A proline near the start of a helix, with a leucine beside it, marks this largely polar site on an ArsR/SmtB family metalloregulator transcription factor from Micrococcales. The binder is an 87-residue minibinder of three helices.

Target sequence: MREDLEPAAELFKVLSSASRLRLLRELERERSTVGSLAERTGLSQPLVSQHLRTLRSAGLVAVERIGREAHYSVADTHVTRIVDDAVRHALEG

Starting binder sequence: SSEDEDSMRRIRKLGKIITRLHKRAKRAKSVEEGREVIKELEALLALVRELLEAASNPEDKETYQEYIEEVIRIIKAVKEDIKELAQ

Backbone model:
């Protein structure tokens, strides 16, 4: 049977944004709201919200409502290891 | 570096302005209010386009481009809301 590489290719397309990588790195540290992420990254709330939808649609983040606010967290620790390795590799040159 | 810190401050300030204008756009109750928000968004769009042209840092350029696309989407949404209010 042929190995299906399309899901992995789509994952890399989702990860190809510095803004989305930054958001994933923040969520690795702690579960967060749109407002908190916008404050820590410096991005607008609508832009953060849009990126979180892309990440959620790709299965990389999960959302839970706590009270009136949506809280986001990492859904897939395999992806965070890939991101960590890629960032580490890029910094090594 | 000092350049990186200035750039981050500028991007953060723009992000807060966009967030504020987006909230104002959603709260607009009249054609007049919607048109006022559009005017401010269009001024912001022109500014961010100038900053994109002047930017040398690739990550800053990407953020400015994302802001441009976001502001355009907000303007489009407000124009549609105004059409509904005017009917």
């Amino acid at each position: 049977m042929r190995e299906d590489l399309e899901p992995a290719a789509e994952l890399f397309k989702v990860l190809s944004s510095a803004s989305r990588l930054r958001l994933l790195r923040e969520l690795e540290r702690e579960r967060s709201t749109v407002g908190s992420l916008a404050e820590r990254t410096g991005l607008s709330q609508p832009l953060v919200s849009q990126h979180l939808r892309t990440l959620r649609s790709a299965g990389l983040v999960a959302v839970e409502r706590i009270g009136r606010e949506a809280h986001y967290s990492v859904a897939d620790t395999h992806v965070t290891r890939i991101v960590d390795d890629a960032v580490r590799h890029a910094l090594e040159g | 570096s000092s350049e990186d810190e200035d750039s981050m401050r500028r991007i953060r300030k723009l992000g807060k302005i966009i967030t504020r204008l987006h909230k104002r756009a959603k709260r607009a109750k009249s054609v007049e209010e919607g048109r006022e928000v559009i005017k401010e968004l269009e001024a912001l769009l022109a500014l961010v386009r100038e900053l994109l042209e002047a930017a040398s840092n690739p990550e800053d350029k990407e953020t400015y481009q994302e802001y441009i696309e976001e502001v355009i989407r907000i303007i489009k949404a407000v124009k549609e809301d105004i059409k509904e209010l005017a009917q």

Every structure and change in binding here is computed, not measured. Each variant is made from the parent, the best design so far, and its edits carry forward only if predicted binding improves.

## Variant 1

Problem: The binder's His22, in helix 1, rests against target Pro46. Is editing histidine 22 to serine predicted to make the binder stick better?

Solution: No, predicted binding stays roughly where it was. Serine only grazes Pro46, suggesting that the ring's contact adds little.

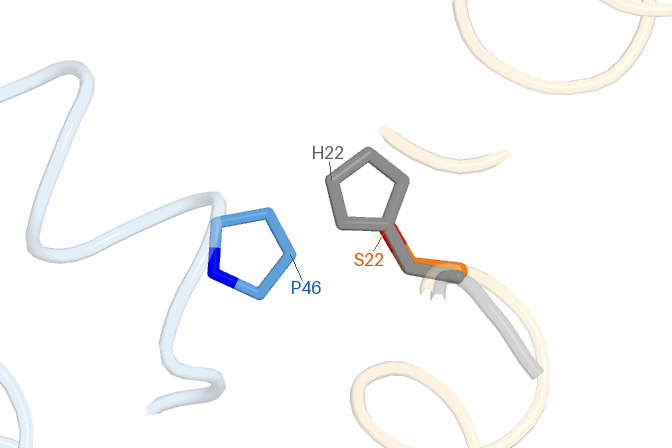
Histidine 22 to serine beside target Pro46, with the old side chain gray, the new one orange and the target blue. Only one of the repeated predictions is pictured each time, with dashes for its possible hydrogen bonds; some don't hold up in repeat predictions, and the text doesn't count them.

## Variant 2

Problem: Binder Arg12 hydrogen-bonds to the target's Glu39 backbone and touches Gly42, Lys16 brushes Glu39, and Arg73 bonds to target Gln50. Do arginine 12 to proline, lysine 16 to histidine and arginine 73 to glutamine improve predicted binding?

Solution: No, predicted binding declines. Pro12 keeps only the Gly42 contact, His16 and Gln73 make no lasting contact, and binder Glu70 leaves target Pro46. Lost hydrogen bonds or proline's strain on helix 1 could be responsible.

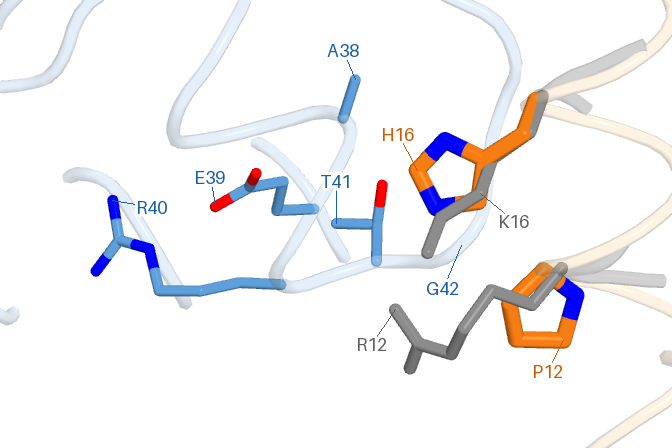
Arginine 12 to proline and lysine 16 to histidine near target Glu39 and Gly42.

## Variant 3

Problem: Binder Tyr64, in helix 3, has no stable contact with the target. Which is predicted to bind more strongly, tyrosine 64 to phenylalanine or the parent?

Solution: Neither; they look equivalent. Phenylalanine also stays clear of the target, and the hydroxyl seems dispensable.

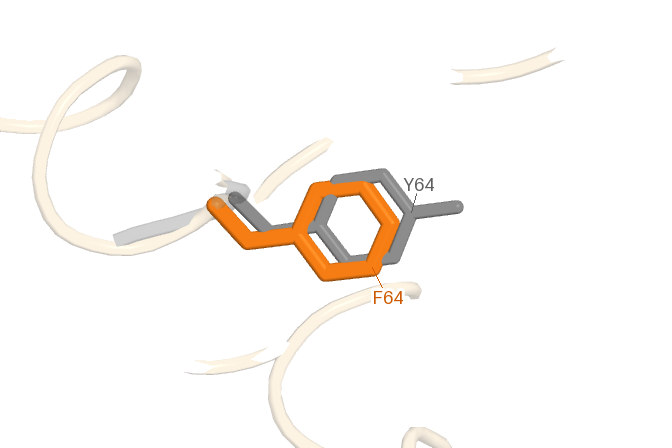
Tyrosine 64 to phenylalanine, with no target residue close enough to draw.

## Variant 4

Problem: Binder Arg12 reaches the backbone of target Glu39, near a helix end, and lies against Gly42. Is arginine 12 to leucine a predicted downgrade?

Solution: Yes, a large one. The complex can no longer be modelled reliably. Carbonyls at a helix end welcome positive hydrogen-bond donors, which may explain why a hydrocarbon substitutes poorly.

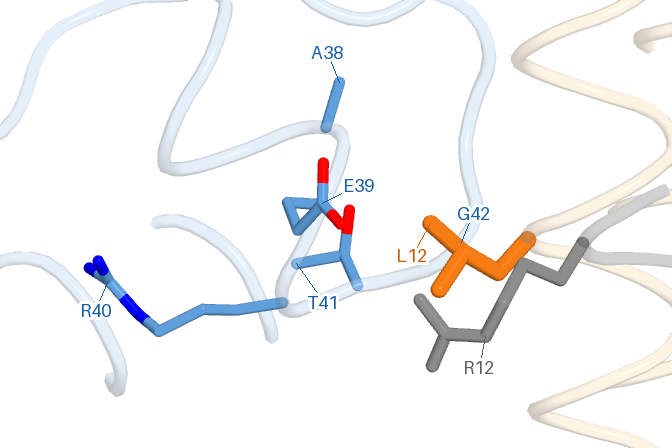
Arginine 12 to leucine near target Glu39, Arg40 and Gly42.

## Variant 5

Problem: Binder Glu70 touches target Pro46 and Leu47 and hydrogen-bonds to Ser44 and the Leu47 backbone; binder Ser2 and Leu44 lie off the interface. Are serine 2 to proline, leucine 44 to alanine and glutamate 70 to valine expected to tighten binding?

Solution: Yes, predicted binding improves greatly, and this variant becomes the parent. Val70 gives up the hydrogen bonds but still sits against Pro46 and Leu47, while Pro2 and Ala44 remain off the interface. Valine plausibly covers this nonpolar patch without the cost of burying a charge, though its effect cannot be separated from the other edits.

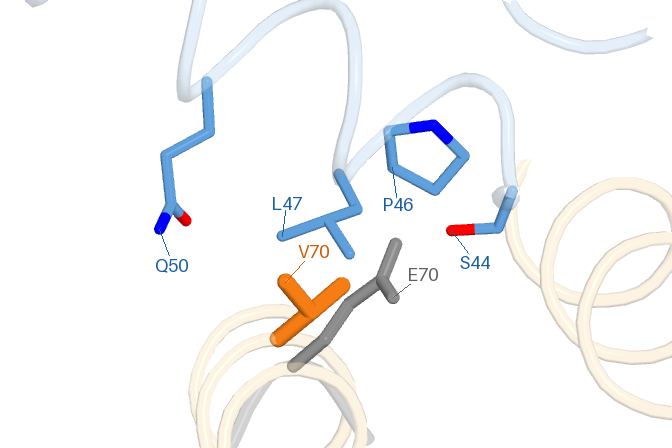
Glutamate 70 to valine beside target Ser44, Pro46 and Leu47.

## Variant 6

Problem: Binder Ile11 grazes target Gly42, Glu66 bonds to target Ser19 and His51 and touches Leu47, and Val70 covers Pro46 and Leu47. Does predicted binding improve with isoleucine 11 to valine, glutamate 66 to leucine and valine 70 to phenylalanine?

Solution: No, it falls steeply, leaving no trustworthy arrangement of the complex. Leucine cannot replace glutamate's hydrogen bonds, and phenylalanine may crowd the patch.

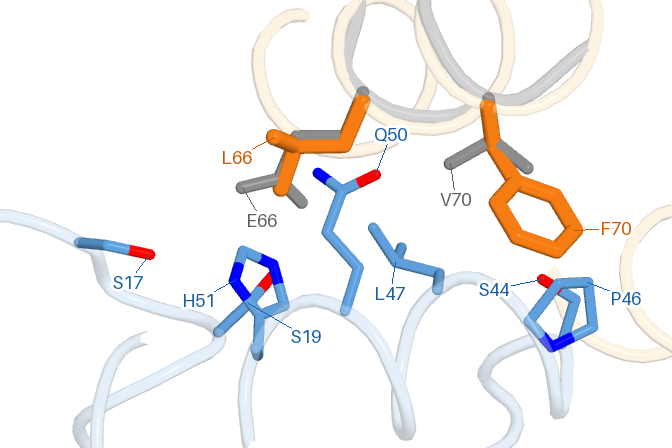
Glutamate 66 to leucine and valine 70 to phenylalanine, laid onto the parent's pose near target Ser19, Pro46, Leu47 and His51.

## Variant 7

Problem: Binder Val31, in helix 2, does not engage the target. How does valine 31 to proline rank against the parent in predicted binding?

Solution: They look level. Proline makes no contact either, and is probably tolerated because it falls near the helix's start.

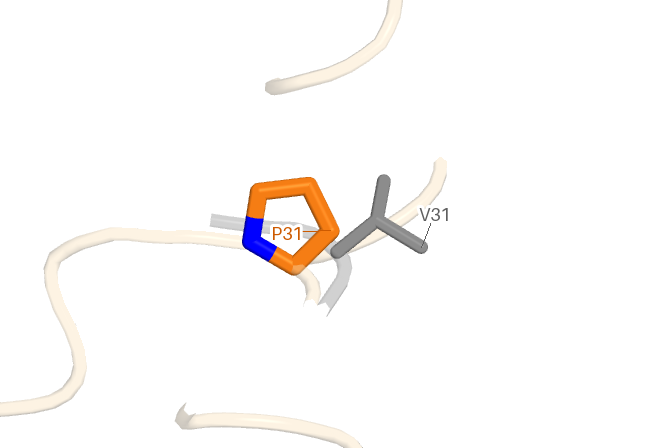
Valine 31 to proline, with no target residue nearby.

## Variant 8

Problem: Binder Thr19 touches target Gln45 and bonds to its backbone, while Arg73 bonds to Gln50. Binder Tyr67 bonds to the target's Gly42 and Ser44 backbones and leans on Ser44 and Leu47. Are threonine 19 to methionine, tyrosine 67 to phenylalanine and arginine 73 to tyrosine together a predicted downgrade?

Solution: Yes, a severe one, and the binder's placement becomes uncertain. Several polar contacts are disturbed at once, so no single edit can be blamed.

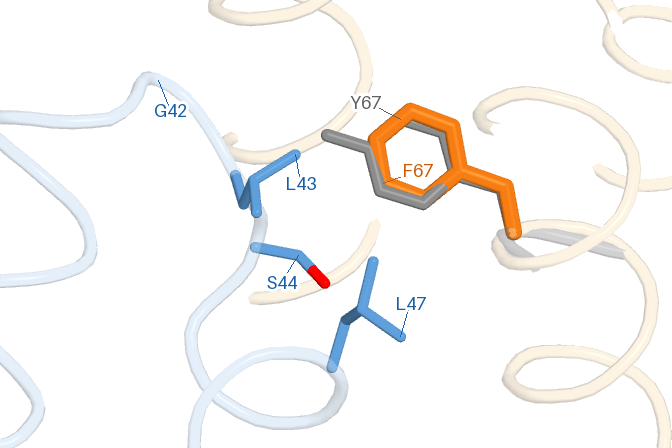
Tyrosine 67 to phenylalanine, laid onto the parent's pose near target Gly42, Ser44 and Leu47.

## Variant 9

Problem: Binder Glu66 bridges target Ser19 and His51 while touching Leu47. Is glutamate 66 to asparagine expected to strengthen binding?

Solution: No, predicted binding worsens. Asn66 keeps the His51 bond and Leu47 contact but loses Ser19, while binder Glu62 gains a contact with target Ser17. The shorter, neutral side chain apparently cannot serve both hydrogen-bond partners.

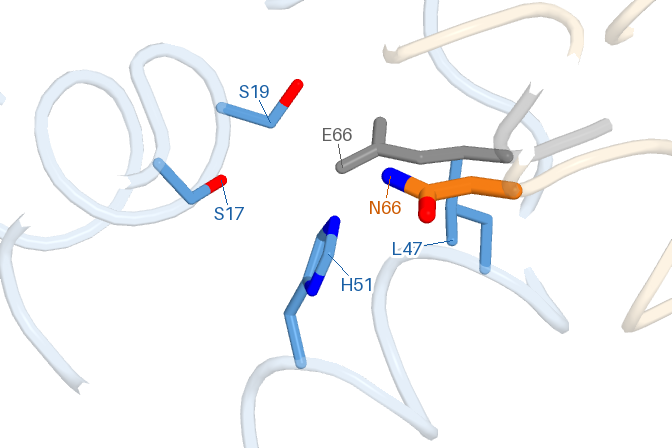
Glutamate 66 to asparagine near target Ser19, Leu47 and His51.

## Variant 10

Problem: Binder Tyr67 bonds to the target loop's backbone at Gly42 and Ser44, and lies against Ser44 and Leu47. Does tyrosine 67 to serine improve on the parent's predicted binding?

Solution: Yes, it improves, and this variant becomes the parent. Ser67 only brushes Leu47, but binder Arg12 gains a hydrogen bond to the target's Arg40 backbone. Removing the bulky ring may let the arginine settle against that helix end.

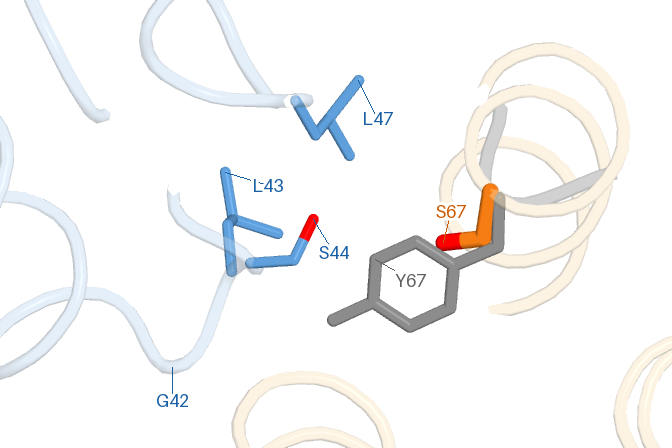
Tyrosine 67 to serine near target Gly42, Ser44 and Leu47.

## Variant 11

Problem: Binder Thr19 holds target Gln45, Glu59 touches target Ala18 and forms a salt bridge with Arg22, and Arg73 bonds to target Gln50 near the like-charged Arg53. Which has stronger predicted binding, the parent or a variant with threonine 19 to serine, glutamate 59 to tyrosine and arginine 73 to glutamate?

Solution: The parent does. The binder's Ser19 preserves threonine's contacts, but Tyr59 keeps only Ala18, and Glu73 finds no steady partner despite the nearby positive charge. Losing the salt bridge, the Gln50 bond or both is the likely cost.

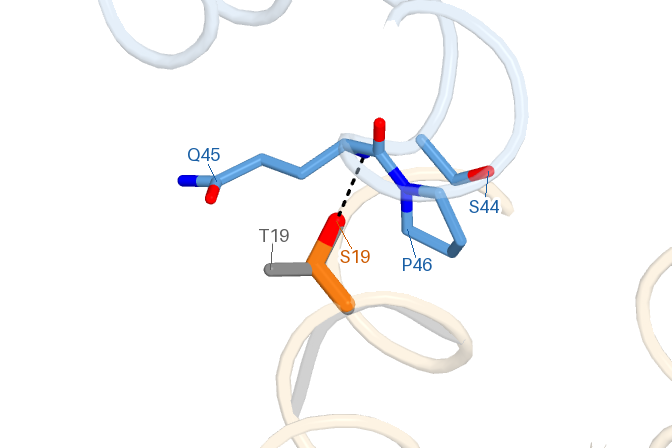
Threonine 19 to serine beside target Gln45.

## Variant 12

Problem: Binder Arg12 now bonds to the backbones of target Glu39 and Arg40 and touches Gly42. Should arginine 12 to glutamine count as a predicted downgrade?

Solution: Yes, a large one. Gln12 instead bonds to target Ser44 and the Gly42 and Ser44 backbones, touching Leu43 and Ser44, while binder Glu62 loses its bond to the target's Ala18 backbone. Without arginine's reach and charge, the binder seems to shift unfavorably.

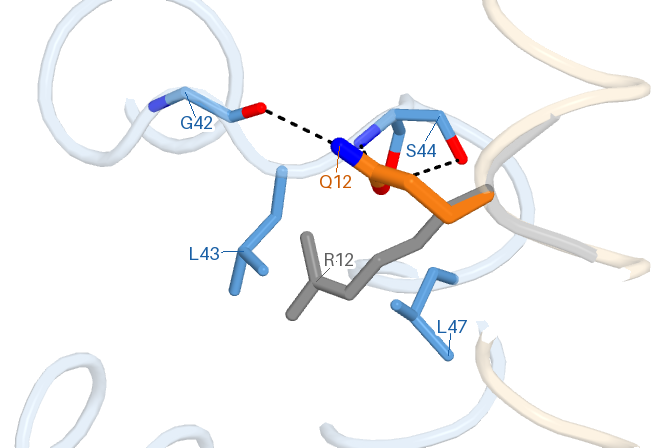
Arginine 12 to glutamine near target Gly42, Leu43 and Ser44, with the parent laid onto the new pose.

## Variant 13

Problem: Binder His22 still lies against target Pro46. In this newer parent, does histidine 22 to serine help predicted binding?

Solution: No, it stays about the same. Serine maintains the Pro46 contact, again suggesting that the ring is unnecessary.

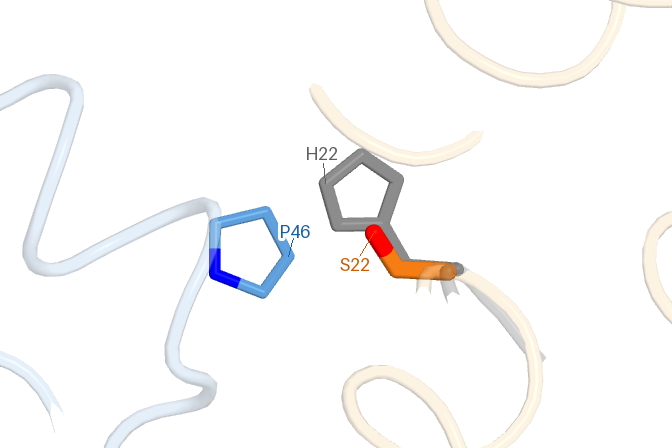
Histidine 22 to serine beside target Pro46.

## Variant 14

Problem: Binder Glu66 hydrogen-bonds to target Ser19 and His51 alongside Leu47. Does predicted binding improve with glutamate 66 to arginine?

Solution: No, it drops sharply, and no dependable complex emerges. A long, positive donor probably mismatches partners that suit a hydrogen-bond acceptor.

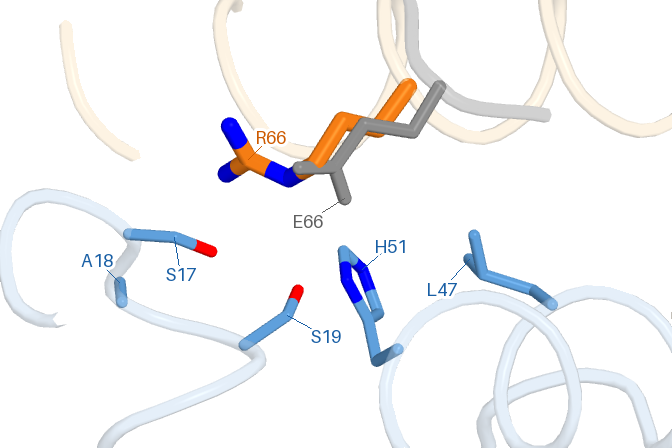
Glutamate 66 to arginine, laid onto the parent's pose near target Ser19 and His51.

## Variant 15

Problem: Binder Glu66 offers its carboxylate to target Ser19 and His51. Which is predicted to bind more strongly, glutamate 66 to lysine or the parent?

Solution: The parent, by a wide margin. The variant cannot be placed reliably. Lysine is slimmer than arginine, so reversed charge and the missing acceptor seem likelier causes than bulk.

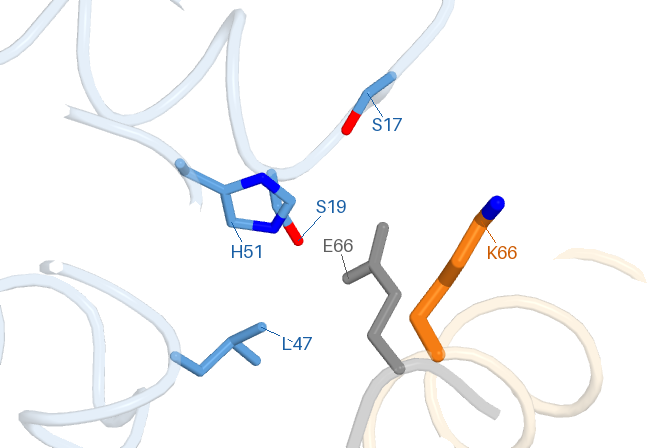
Glutamate 66 to lysine, laid onto the parent's pose near target Ser19 and His51.

## Variant 16

Problem: Binder Glu62, in helix 3, hydrogen-bonds to target Ser17 and the Ala18 backbone. Is glutamate 62 to isoleucine a predicted downgrade?

Solution: Yes, a major one, with no convincing bound structure. A carboxylate suits the exposed backbone amides where a target helix begins, and isoleucine presumably leaves them unsatisfied.

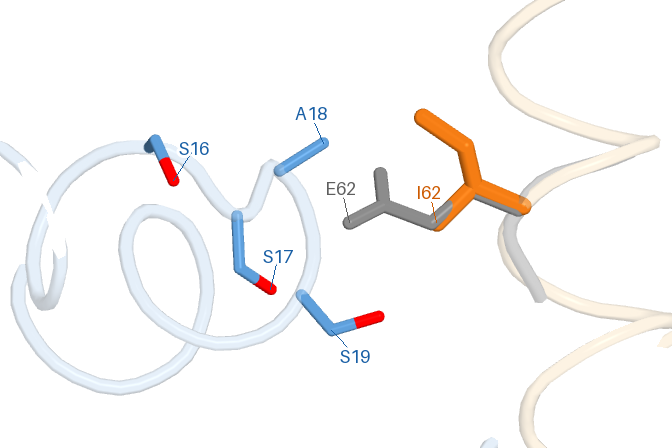
Glutamate 62 to isoleucine, laid onto the parent's pose near target Ser17 and Ala18.

## Variant 17

Problem: Binder His22 and Ile74 both touch target Pro46, while binder Ala43 is off the interface. Are histidine 22 to serine, alanine 43 to glutamate and isoleucine 74 to leucine expected to make the binder stick better?

Solution: No, predicted binding is roughly unchanged. Ser22 still meets Pro46, while Glu43 and Leu74 make no lasting contact. Ile74's contribution therefore looks modest, unless another edit compensates.

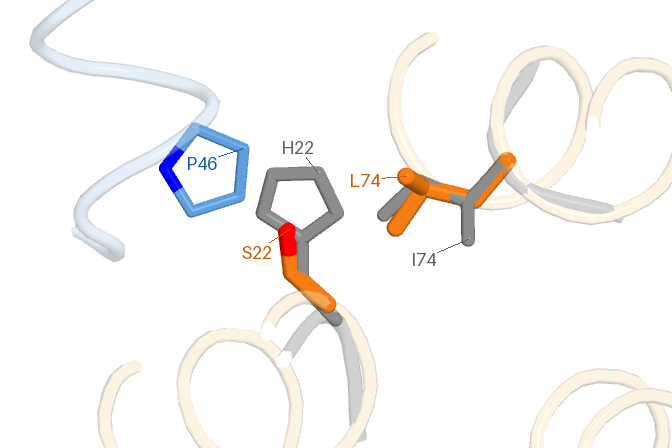
Histidine 22 to serine and isoleucine 74 to leucine near target Pro46.

## Variant 18

Problem: Binder Asn57 sits in a loop without a regular target partner. Does asparagine 57 to arginine improve predicted binding?

Solution: No, it is on a par with the parent's. Arginine finds no partner either, and probably faces solvent.

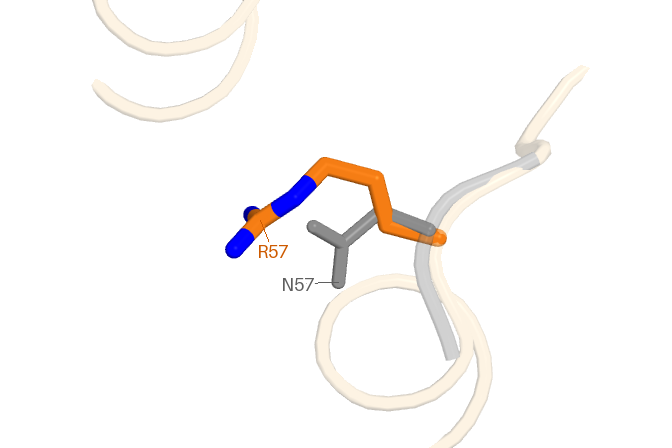
Asparagine 57 to arginine, with no target residue in range.

## Variant 19

Problem: Binder Asp60, in helix 3, makes no persistent target contact. Which has stronger predicted binding, aspartate 60 to asparagine or the parent?

Solution: Neither; they look equivalent. Asn60 also stays off the target, so this charge seems unimportant.

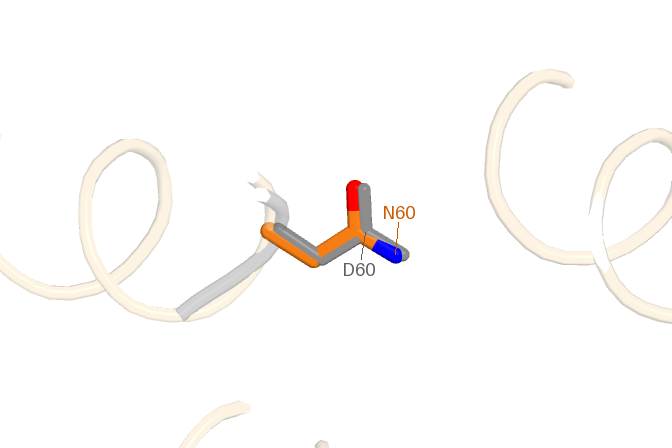
Aspartate 60 to asparagine, with no target residue near enough to show.

## What the target wants

The best design is variant 10, predicted to bind far better than the start. It carries serine 2 to proline, leucine 44 to alanine, tyrosine 67 to serine and glutamate 70 to valine.

Final binder sequence: SPEDEDSMRRIRKLGKIITRLHKRAKRAKSVEEGREVIKELEAALALVRELLEAASNPEDKETYQESIEVVIRIIKAVKEDIKELAQ

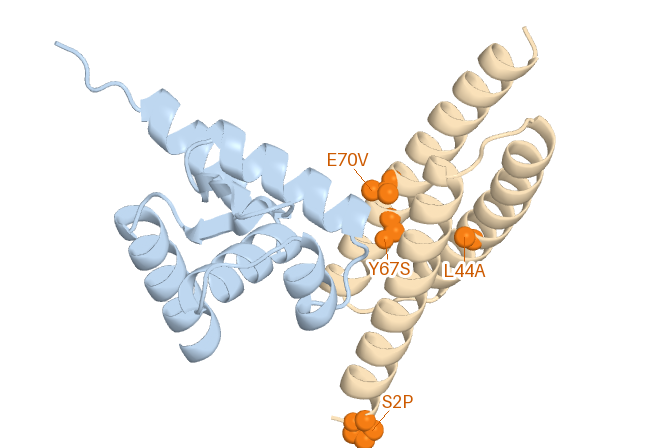
The final complex, with the target pale blue, the binder pale orange and side chains that differ from the start as orange spheres.

The predictions favor charged hydrogen-bonding side chains around a small nonpolar contact. The clearest binder anchors are Arg12, against the target's Glu39 and Arg40 backbones; Glu62, against Ser17 and Ala18; and Glu66, between Ser19 and His51. A small serine is preferred to tyrosine at binder position 67.

Evidence from combined edits also favors a compact hydrophobic residue at binder position 70, over target Pro46 and Leu47, and keeping Glu59 for target Arg22, Arg73 for Gln50 and a small hydroxyl side chain at 19 for Gln45. Binder position 22 accepts serine, and the edits at 31, 57, 60 and 64 change little. The predictions argue against replacing Arg12, putting a hydrophobic residue at 62, and shortening Glu66 to a neutral side chain or, above all, reversing its charge.